# Fitting a nanobody to a DUF2493 domain-containing protein

How can a binder cover a surface where oily side chains lie beside charged ones? This site on a DUF2493 domain-containing protein from Bacillota combines strands bearing aromatic and aliphatic residues with a helix bearing lysine, glutamate and asparagine. Burying nonpolar surface is generally favorable, but polar groups that lose their water need new partners.

Target sequence: MKVAVIGSRSITNIDIERYLPKGITLLITGGAVGIDTIAEKYADRKRIKKQIFFPDYGRYGKSAPLMRNKLIVDNADIVIAIWDGVSTGTNYTVKYAERIGKPFELHIV

Starting nanobody: EVQLVESGGGLVQPGGSLTLSCAASGSTSNLDIMAWYRQAPGKKRELVAGIFRSGTRFYMDSVKGRFTISRDNAKNSVYLQMNSLRAEDTAVYYCAAQDRRSGVYDYWGQGTLVTVSS

Predicted structure:
Amino acid sequence: MKVAVIGSRSITNIDIERYLPKGITLLITGGAVGIDTIAEKYADRKRIKKQIFFPDYGRYGKSAPLMRNKLIVDNADIVIAIWDGVSTGTNYTVKYAERIGKPFELHIV
Amino acid sequence: EVQLVESGGGLVQPGGSLTLSCAASGSTSNLDIMAWYRQAPGKKRELVAGIFRSGTRFYMDSVKGRFTISRDNAKNSVYLQMNSLRAEDTAVYYCAAQDRRSGVYDYWGQGTLVTVSS
């Protein structure tokens, strides 16, 4: 199962394992600080294959983070979002997932 | 252009239940996420639960299994069923709503007080 892990940049010290499904074959994230970094470190500890989508500012300019987030959602079987309740990037990403019918879980911390 | 009006707050004993209601009026066709926030004295406002127009729900960990959010799109209303109430649930509860194009809650109600005490 390809699992995208995304979330607020403000969350830097949390155990994310409790939110993750079993049977992860690929962990997908966006390379940002916060939840993205925690997810990368988790995948490394568990020897889970990673795919990281970085913003392409050369192609998309200041829209690059939004375009990157769409790629993350599109490539996943499920999106696990860990949200501080205020960050706009996570909010937009889960709204996109909901709009296209991508399975997701939104966890408020 | 959107008005949110909460109701249903009050005094309840620990272990008790309350149902909060929030009715939206005005230009409601673009509302997507509707949510409940709460703020206890001396604490930051925190997101309690939310619901998408589609019916997808999300909750803070401390209320999962005790609180249920629901939505009636025909009445433009959202509800929070609160069961197994605890003293730490005492707060002013606010209804909030997002426009589907927004990343923030553009609309807020006045708040309704919930007190959990013997």
């Amino acid at each position: 199962m390809k699992v995208a892990v995304i979330g607020s940049r403000s969350i830097t010290n949390i155990d994310i394992e409790r939110y993750l499904p079993k049977g992860i074959t690929l962990l997908i994230t966006g390379g940002a600080v916060g939840i993205d970094t925690i997810a990368e470190k988790y995948a490394d500890r568990k020897r889970i294959k990673k795919q990281i989508f970085f913003p392409d500012y050369g192609r998309y300019g200041k829209s690059a983070p939004l375009m990157r987030n769409k790629l993350i959602v599109d490539n996943a079987d499920i999106v696990i979002a860990i949200w501080d309740g205020v960050s706009t990037g996570t909010n937009y990403t889960v709204k996109y997932a909901e709009r296209i019918g991508k399975p997701f879980e939104l966890h408020i911390v | 252009e959107v008005q949110l009006v909460e109701s249903g707050g009050g005094l309840v004993q620990p272990g008790g239940s309350l149902t909060l209601s929030c009715a939206a009026s005005g230009s409601t066709s673009n509302l997507d996420i509707m949510a409940w926030y709460r703020q206890a004295p001396g604490k930051k406002r925190e997101l309690v639960a939310g619901i998408f127009r589609s019916g997808t729900r999300f909750y803070m960990d401390s209320v999962k299994g005790r609180f249920t959010i629901s939505r009636d799109n025909a009445k433009n209303s959202v509800y929070l069923q609160m069961n197994s109430l605890r003293a730490e649930d005492t707060a002013v509860y606010y209804c909030a709503a997002q426009d589907r194009r927004s990343g923030v809650y553009d609309y807020w109600g006045q708040g309704t007080l919930v007190t959990v005490s013997s």

Residues are numbered sequentially along each chain, without an antibody numbering scheme. Nothing here is measured experimentally: structures and outcomes are all computational predictions.

At the start, the binder's CDR2 loop lies across the target's strands and reaches helix residue Glu98, while CDR1 and CDR3 gather around target Lys95. The framework also makes contacts. Each variant is built on the best design so far and compared with it.

## 1. What does Phe52Lys do in CDR2?

Result: The mutation is predicted to be damaging, and the starting design stays. Binder Phe52 rests against target Lys95, Glu98 and Phe104. The lysine variant has no reliable modelled pose, so its contacts are unknown. Losing the ring while bringing a positive charge near target Lys95 is a plausible cause.

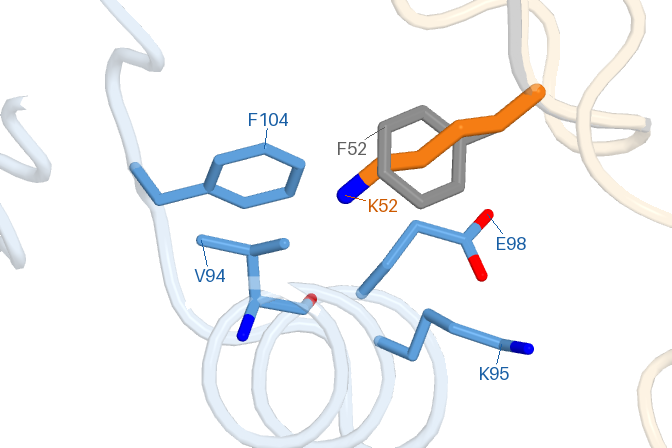
Phe52Lys laid onto the earlier pose, with the old side chain gray, the new one orange, and target Val94, Lys95, Glu98 and Phe104 blue. Dashes in these pictures mark polar contacts in a single prediction; a bond that most other predictions lack is treated as absent in the text.

## 2. How does Ser54Tyr fare in CDR2?

Result: Tyrosine is predicted to be damaging, so serine remains. Binder Ser54 donates a hydrogen bond to target Glu98, whereas the variant cannot be placed with confidence. Tyrosine also has a hydroxyl, but holds it much farther from the backbone, probably too far to serve the same purpose.

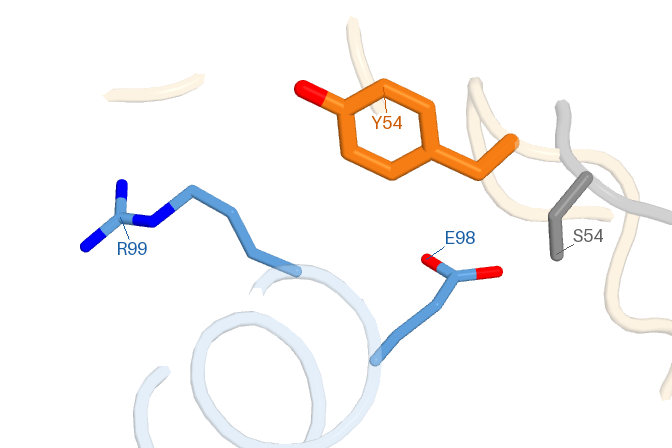
Ser54Tyr beside target Glu98 and Arg99.

## 3. What follows from Gly103Val in CDR3?

Result: This change is predicted to be advantageous, and the variant becomes the best design so far. Glycine offers only a backbone hydrogen bond to target Tyr92. Valine nestles against target Thr88, Asn91 and Tyr92, and its backbone bonds to Asn91 instead. A compact, branched side chain appears to fill space along the helix that glycine leaves empty.

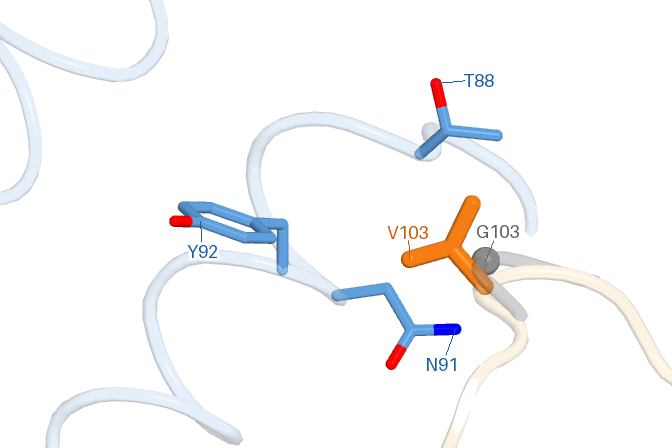
Gly103Val with target Thr88, Asn91 and Tyr92.

## 4. What is the effect of Val104Thr in CDR3?

Result: The swap is predicted to be tolerated, with no clear gain, and is not kept. These similarly shaped side chains both just graze target Thr88 and Asn91, which may be why polarity matters little here. Elsewhere, a backbone hydrogen bond between binder Asp61 and target Ile108 disappears without evident cost.

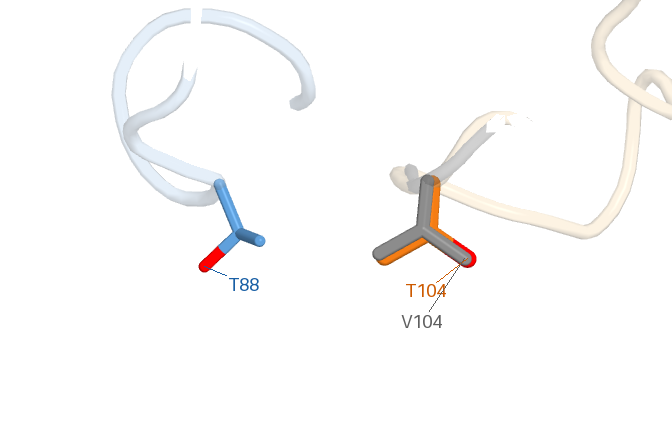
Val104Thr near target Thr88.

## 5. How does Ile33Thr + Phe52Ala + Arg101Tyr fare across the CDRs?

Result: Together, these mutations are predicted to be severely damaging, and none is kept. Beforehand, binder Ile33 leans on target Lys95, binder Phe52 covers target Lys95, Glu98 and Phe104, and binder Arg101 hardly reaches the target. The variant yields no dependable pose. Shrinking the hydrophobic side chains probably removes useful packing, though the cost cannot be assigned to one mutation.

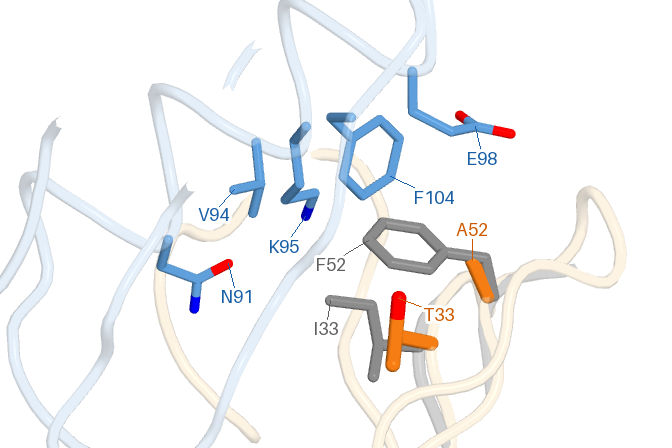
Phe52Ala and Ile33Thr laid onto the earlier pose, with target Asn91, Val94, Lys95, Glu98 and Phe104.

## 6. What happens with Asp32Glu + Ser54Asn + Val103Ser?

Result: The combination is predicted to be strongly damaging and is set aside. In the best design so far, binder Asp32 sits near the like charge of target Glu98, binder Ser54 bonds to that glutamate, and binder Val103 fits against the helix. The variant's placement is uncertain. It retains the negative charge, alters a hydrogen bond donor and gives up valine's nonpolar bulk, so several causes are possible.

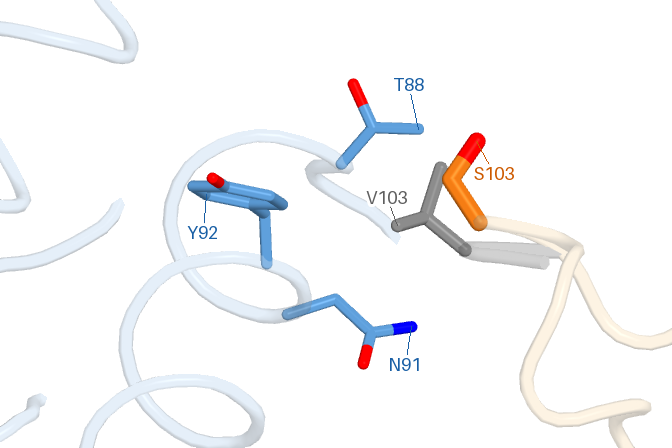
Val103Ser laid onto the earlier pose, beside target Thr88, Asn91 and Tyr92.

## 7. What does Arg101Tyr do on its own?

Result: Alone, it is predicted to be tolerated, and the best design so far is unchanged. Either residue at this CDR3 position only brushes target Lys95. This suggests that the damage in variant 5 comes mainly from the mutations at binder positions 33 and 52, separately or together.

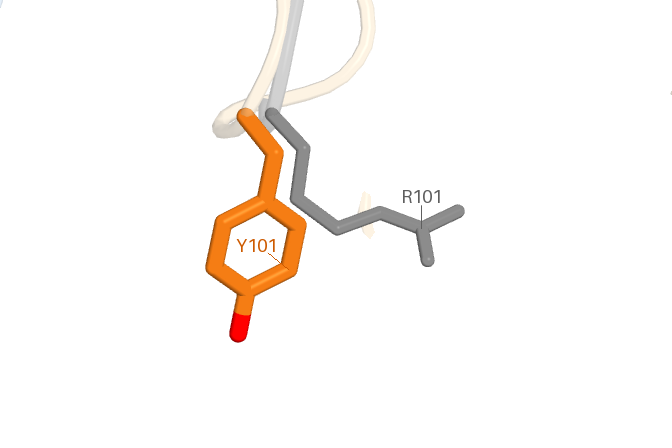
Arg101Tyr, with no target residue close enough to be drawn.

## 8. How does Phe52Trp compare?

Result: The larger ring is predicted to be damaging, so phenylalanine stays. Tryptophan still meets target Glu98 and Phe104, but leaves Lys95 and reaches Val94 and Leu106. Since lysine also fares poorly here, the position seems to need a nonpolar ring of a particular size and shape.

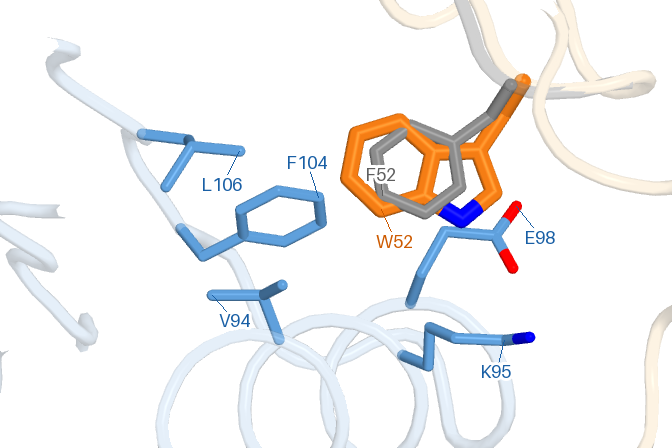
Phe52Trp among target Val94, Lys95, Glu98, Phe104 and Leu106.

## 9. What comes of Arg100Lys in CDR3?

Result: Lysine is predicted to be tolerated, leaving the design about level, and is not adopted here. Both residues form a hydrogen bond to target Lys95 through the binder's backbone, an interaction that does not require arginine's guanidinium group.

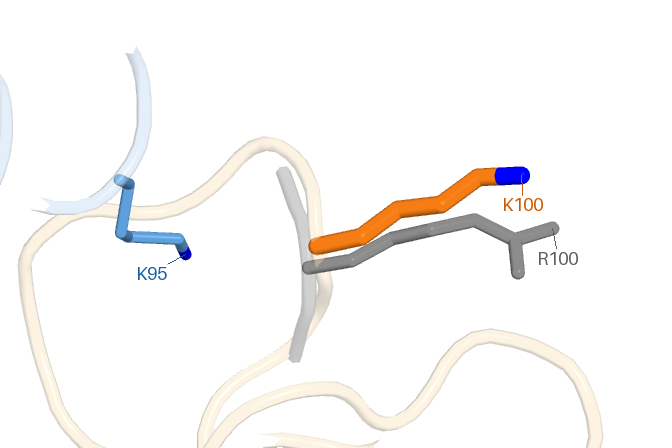
Arg100Lys next to target Lys95.

## 10. What does Thr56Tyr do in CDR2?

Result: The mutation is predicted to be advantageous and is carried forward. Like threonine, tyrosine lies against target Phe104, but it also forms a hydrogen bond to the backbone of target Leu106. Its length probably lets it combine packing with a polar contact to the strand. The gain comes even though binder Asp61 loses its packing against target Tyr19 and its backbone bond with Ile108.

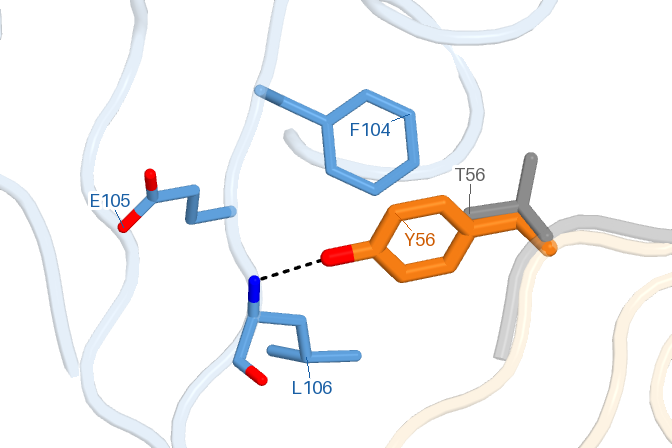
Thr56Tyr alongside target Phe104, Glu105 and Leu106.

## 11. How does Tyr59Phe fare in CDR2?

Result: Removing this hydroxyl is predicted to be tolerated but brings no clear benefit, so tyrosine is retained. Both rings make only glancing contact with target Ile108, and the hydroxyl seems to contribute little to the interface.

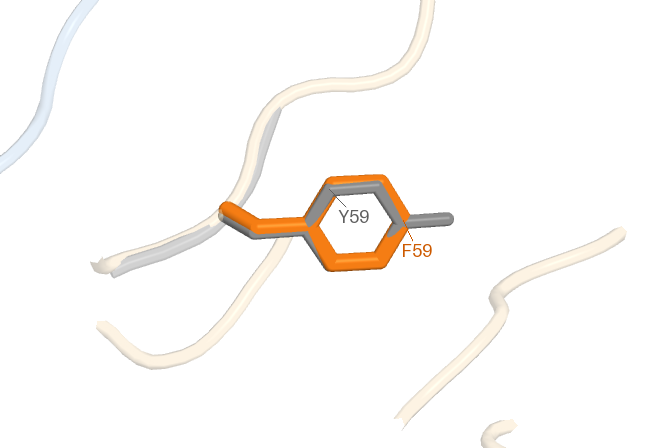
Tyr59Phe, with no target residue near enough to show.

## 12. What is the effect of Asp32Trp in CDR1?

Result: This variant is predicted to be damaging and is dropped. Tryptophan removes the like-charge pairing with target Glu98, hydrogen bonds to it, and lies against both it and Lys95. Binder Phe52 and Gln98 also gain packing, on target Val94 and Lys95 respectively. However, binder Val103 loses its packing and backbone bond with target Asn91. The local gains may be outweighed by this disturbance of CDR3.

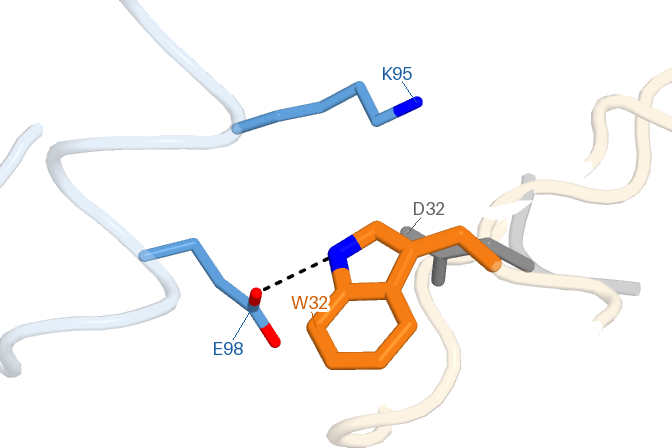
Asp32Trp with target Lys95 and Glu98.

## 13. What happens with Ile33Gln + Arg100Trp + Tyr105Trp?

Result: The set is predicted to be damaging and goes no further. Binder Gln33 keeps isoleucine's contact with target Lys95 and adds a hydrogen bond to Asn91. In CDR3, Trp100 loses the backbone bond to target Lys95, while Trp105 skims target Trp83, as tyrosine does, and also Gly85. Binder Phe52 trades target Phe104 for Val94. The lost contacts may explain the decline, but no single mutation is isolated.

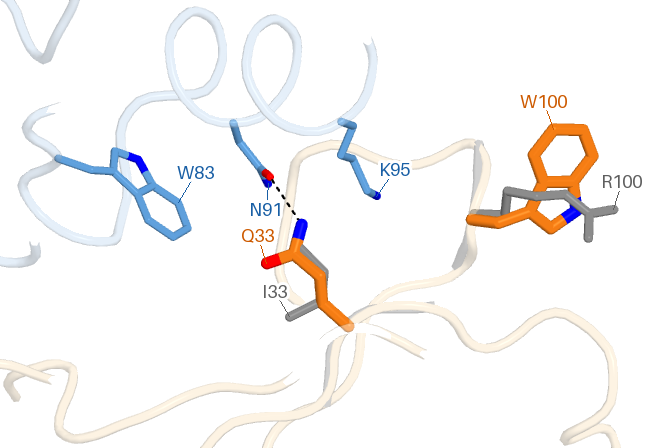
Ile33Gln and Arg100Trp with target Trp83, Asn91 and Lys95.

## 14. How does Asp32Glu + Phe58Met + Val103Tyr compare?

Result: These changes are predicted to be highly damaging and are discarded. Binder Glu32 remains near the like charge of target Glu98, and binder Met58 preserves phenylalanine's contacts with target Trp83, Leu106 and Ile108. Binder Tyr103 touches target Thr88, Tyr92 and Lys95, but gives up valine's packing and backbone bond with Asn91.

Elsewhere, binder Phe52 leaves target Glu98 and Phe104 for Val94, and binder Tyr56 gains packing on target Leu106. A bulky residue at binder position 103 may shift the interface, although the other mutations could share the blame.

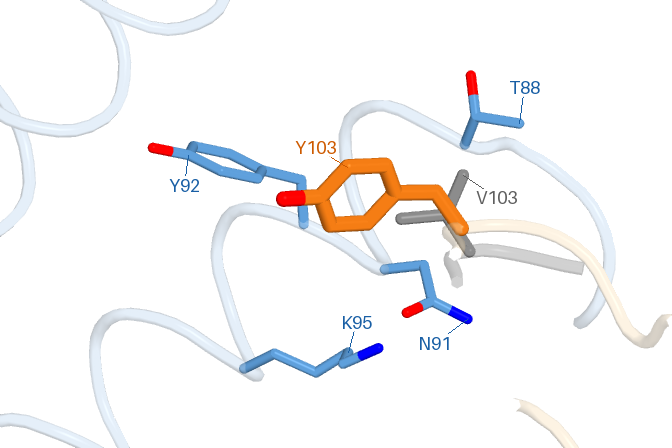
Val103Tyr against target Thr88, Asn91, Tyr92 and Lys95.

## 15. What follows from Gln98Trp in CDR3?

Result: This single mutation is predicted to be severely damaging, and glutamine stays. Binder Gln98 hydrogen bonds to target Asn91 and Lys95, whereas tryptophan scarcely contacts either. The backbone bonds from binder Arg100 to target Lys95 and from binder Val103 to target Asn91 vanish too. The glutamine amide appears to support a polar network that a large ring cannot maintain.

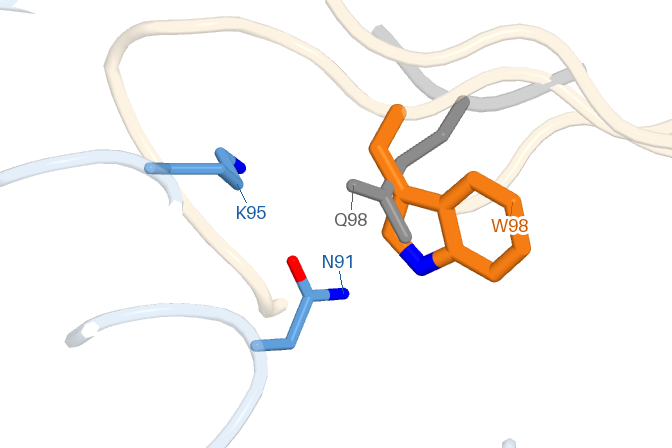
Gln98Trp beside target Asn91 and Lys95.

## 16. What comes of Ile33Tyr + Tyr56Glu + Val103His?

Result: The variant is predicted to be strongly damaging and is rejected. It replaces the binder residues that meet target Lys95 (Ile33), the strand at Phe104 and Leu106 (Tyr56), and the helix around Asn91 (Val103). No trustworthy pose emerges, so new contacts cannot explain the result. Crowding at the helix and a charge beside the nonpolar strand residues are both possible causes.

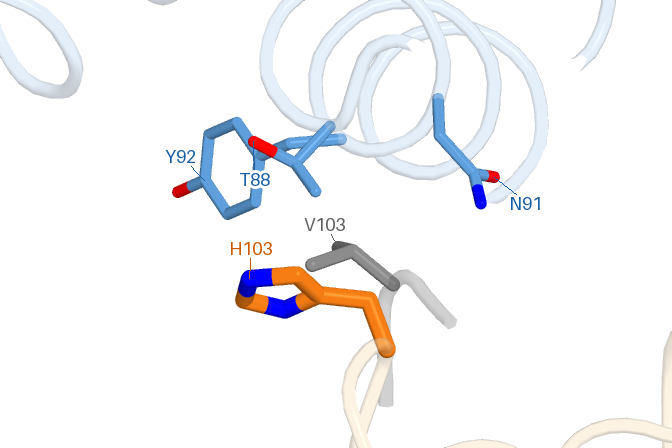
Val103His laid onto the earlier pose, with target Thr88, Asn91 and Tyr92.

## 17. What happens with Leu31Ile + Arg100Lys + Tyr105Phe?

Result: Together, these mutations are predicted to be strongly advantageous, and all are carried forward. Their own contacts do not explain the gain. Binder position 31 in CDR1 still has no steady target contact, position 100 keeps its backbone bond to target Lys95, and position 105 still only grazes target Trp83.

Elsewhere, binder Asp32 gains a salt bridge with target Lys95, and binder Phe52 exchanges target Lys95 for Val94. These conservative mutations may let the loops settle differently. Arg100Lys alone makes little difference in variant 9, but the credit here cannot be divided.

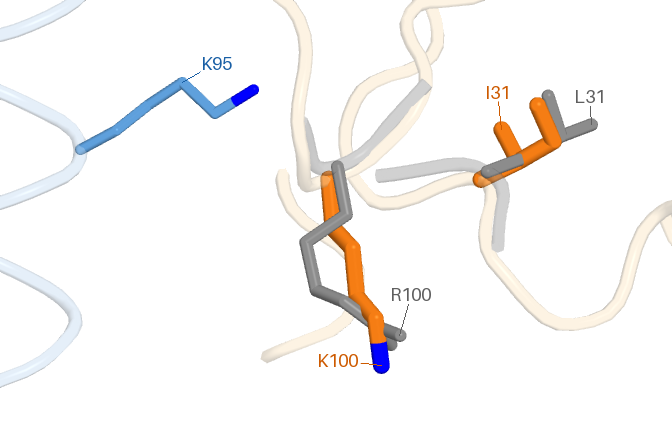
Arg100Lys and Leu31Ile with target Lys95.

## 18. What does Tyr56Arg do in CDR2?

Result: Arginine is predicted to be damaging, so tyrosine remains. Arginine keeps the packing on target Phe104, bonds to that residue's backbone instead of Leu106's, and forms a salt bridge with target Glu98. Binder Asp32 gains packing on target Lys95, while binder Phe52 loses target Val94. A salt bridge from a flexible side chain may not repay the loss of tyrosine's fit along the strand.

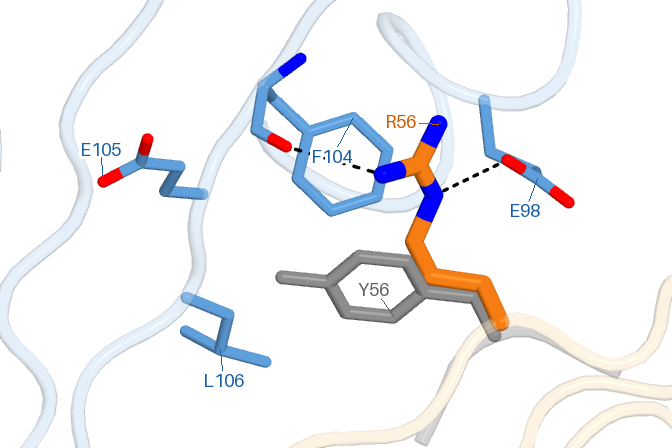
Tyr56Arg with target Glu98, Phe104, Glu105 and Leu106.

## Which design ranks highest?

Variant 17 is the overall best and is predicted to be far better than the start. It carries Leu31Ile + Thr56Tyr + Arg100Lys + Gly103Val + Tyr105Phe, and its interface is modelled with confidence.

Final nanobody: EVQLVESGGGLVQPGGSLTLSCAASGSTSNIDIMAWYRQAPGKKRELVAGIFRSGYRFYMDSVKGRFTISRDNAKNSVYLQMNSLRAEDTAVYYCAAQDKRSVVFDYWGQGTLVTVSS

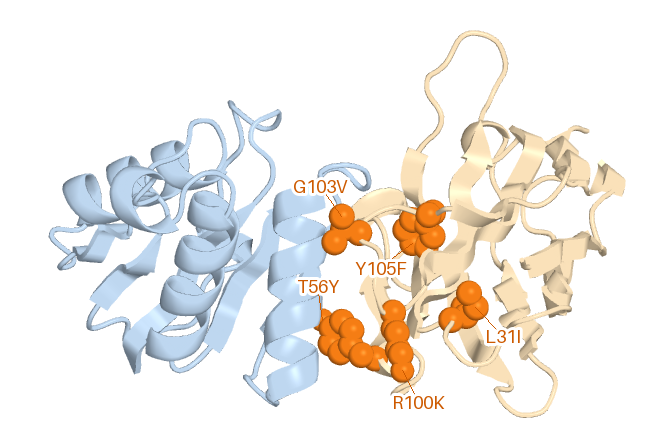
The whole final complex, with the target pale blue, the binder pale orange, and side chains that differ from the start as orange spheres.

## What does this target want from a binder?

Along the helix, the predictions favor polar partners and compact packing. Binder Gln98 hydrogen bonds to target Asn91 and Lys95, while the small, branched binder Val103 fits against target Thr88, Asn91 and Tyr92. Target Lys95 is further held by the binder's acidic Asp32, nonpolar Ile33, and the backbone of Asp99, Lys100 and Ser102. The short hydroxyl side chain of binder Ser54 suits target Glu98.

Toward the strands, the predictions favor aromatic rings: binder Phe52 against target Val94, Glu98 and Phe104, and binder Tyr56 against target Phe104 with a bond to the Leu106 backbone. Binder Phe58, Leu47 and Met60 cover the nonpolar patch around target Trp83 and Ile108, and binder Tyr37 and Asp61 add polar contacts, though no variant tests these residues individually.

The predictions disfavor tryptophan at binder positions 32, 52 and 98, tyrosine at 54, lysine at 52 and arginine at 56, even where new contacts appear. The single mutations at peripheral binder positions 59, 101 and 104 change little. Overall, the favored designs add contact while preserving the network around target Asn91 and Lys95.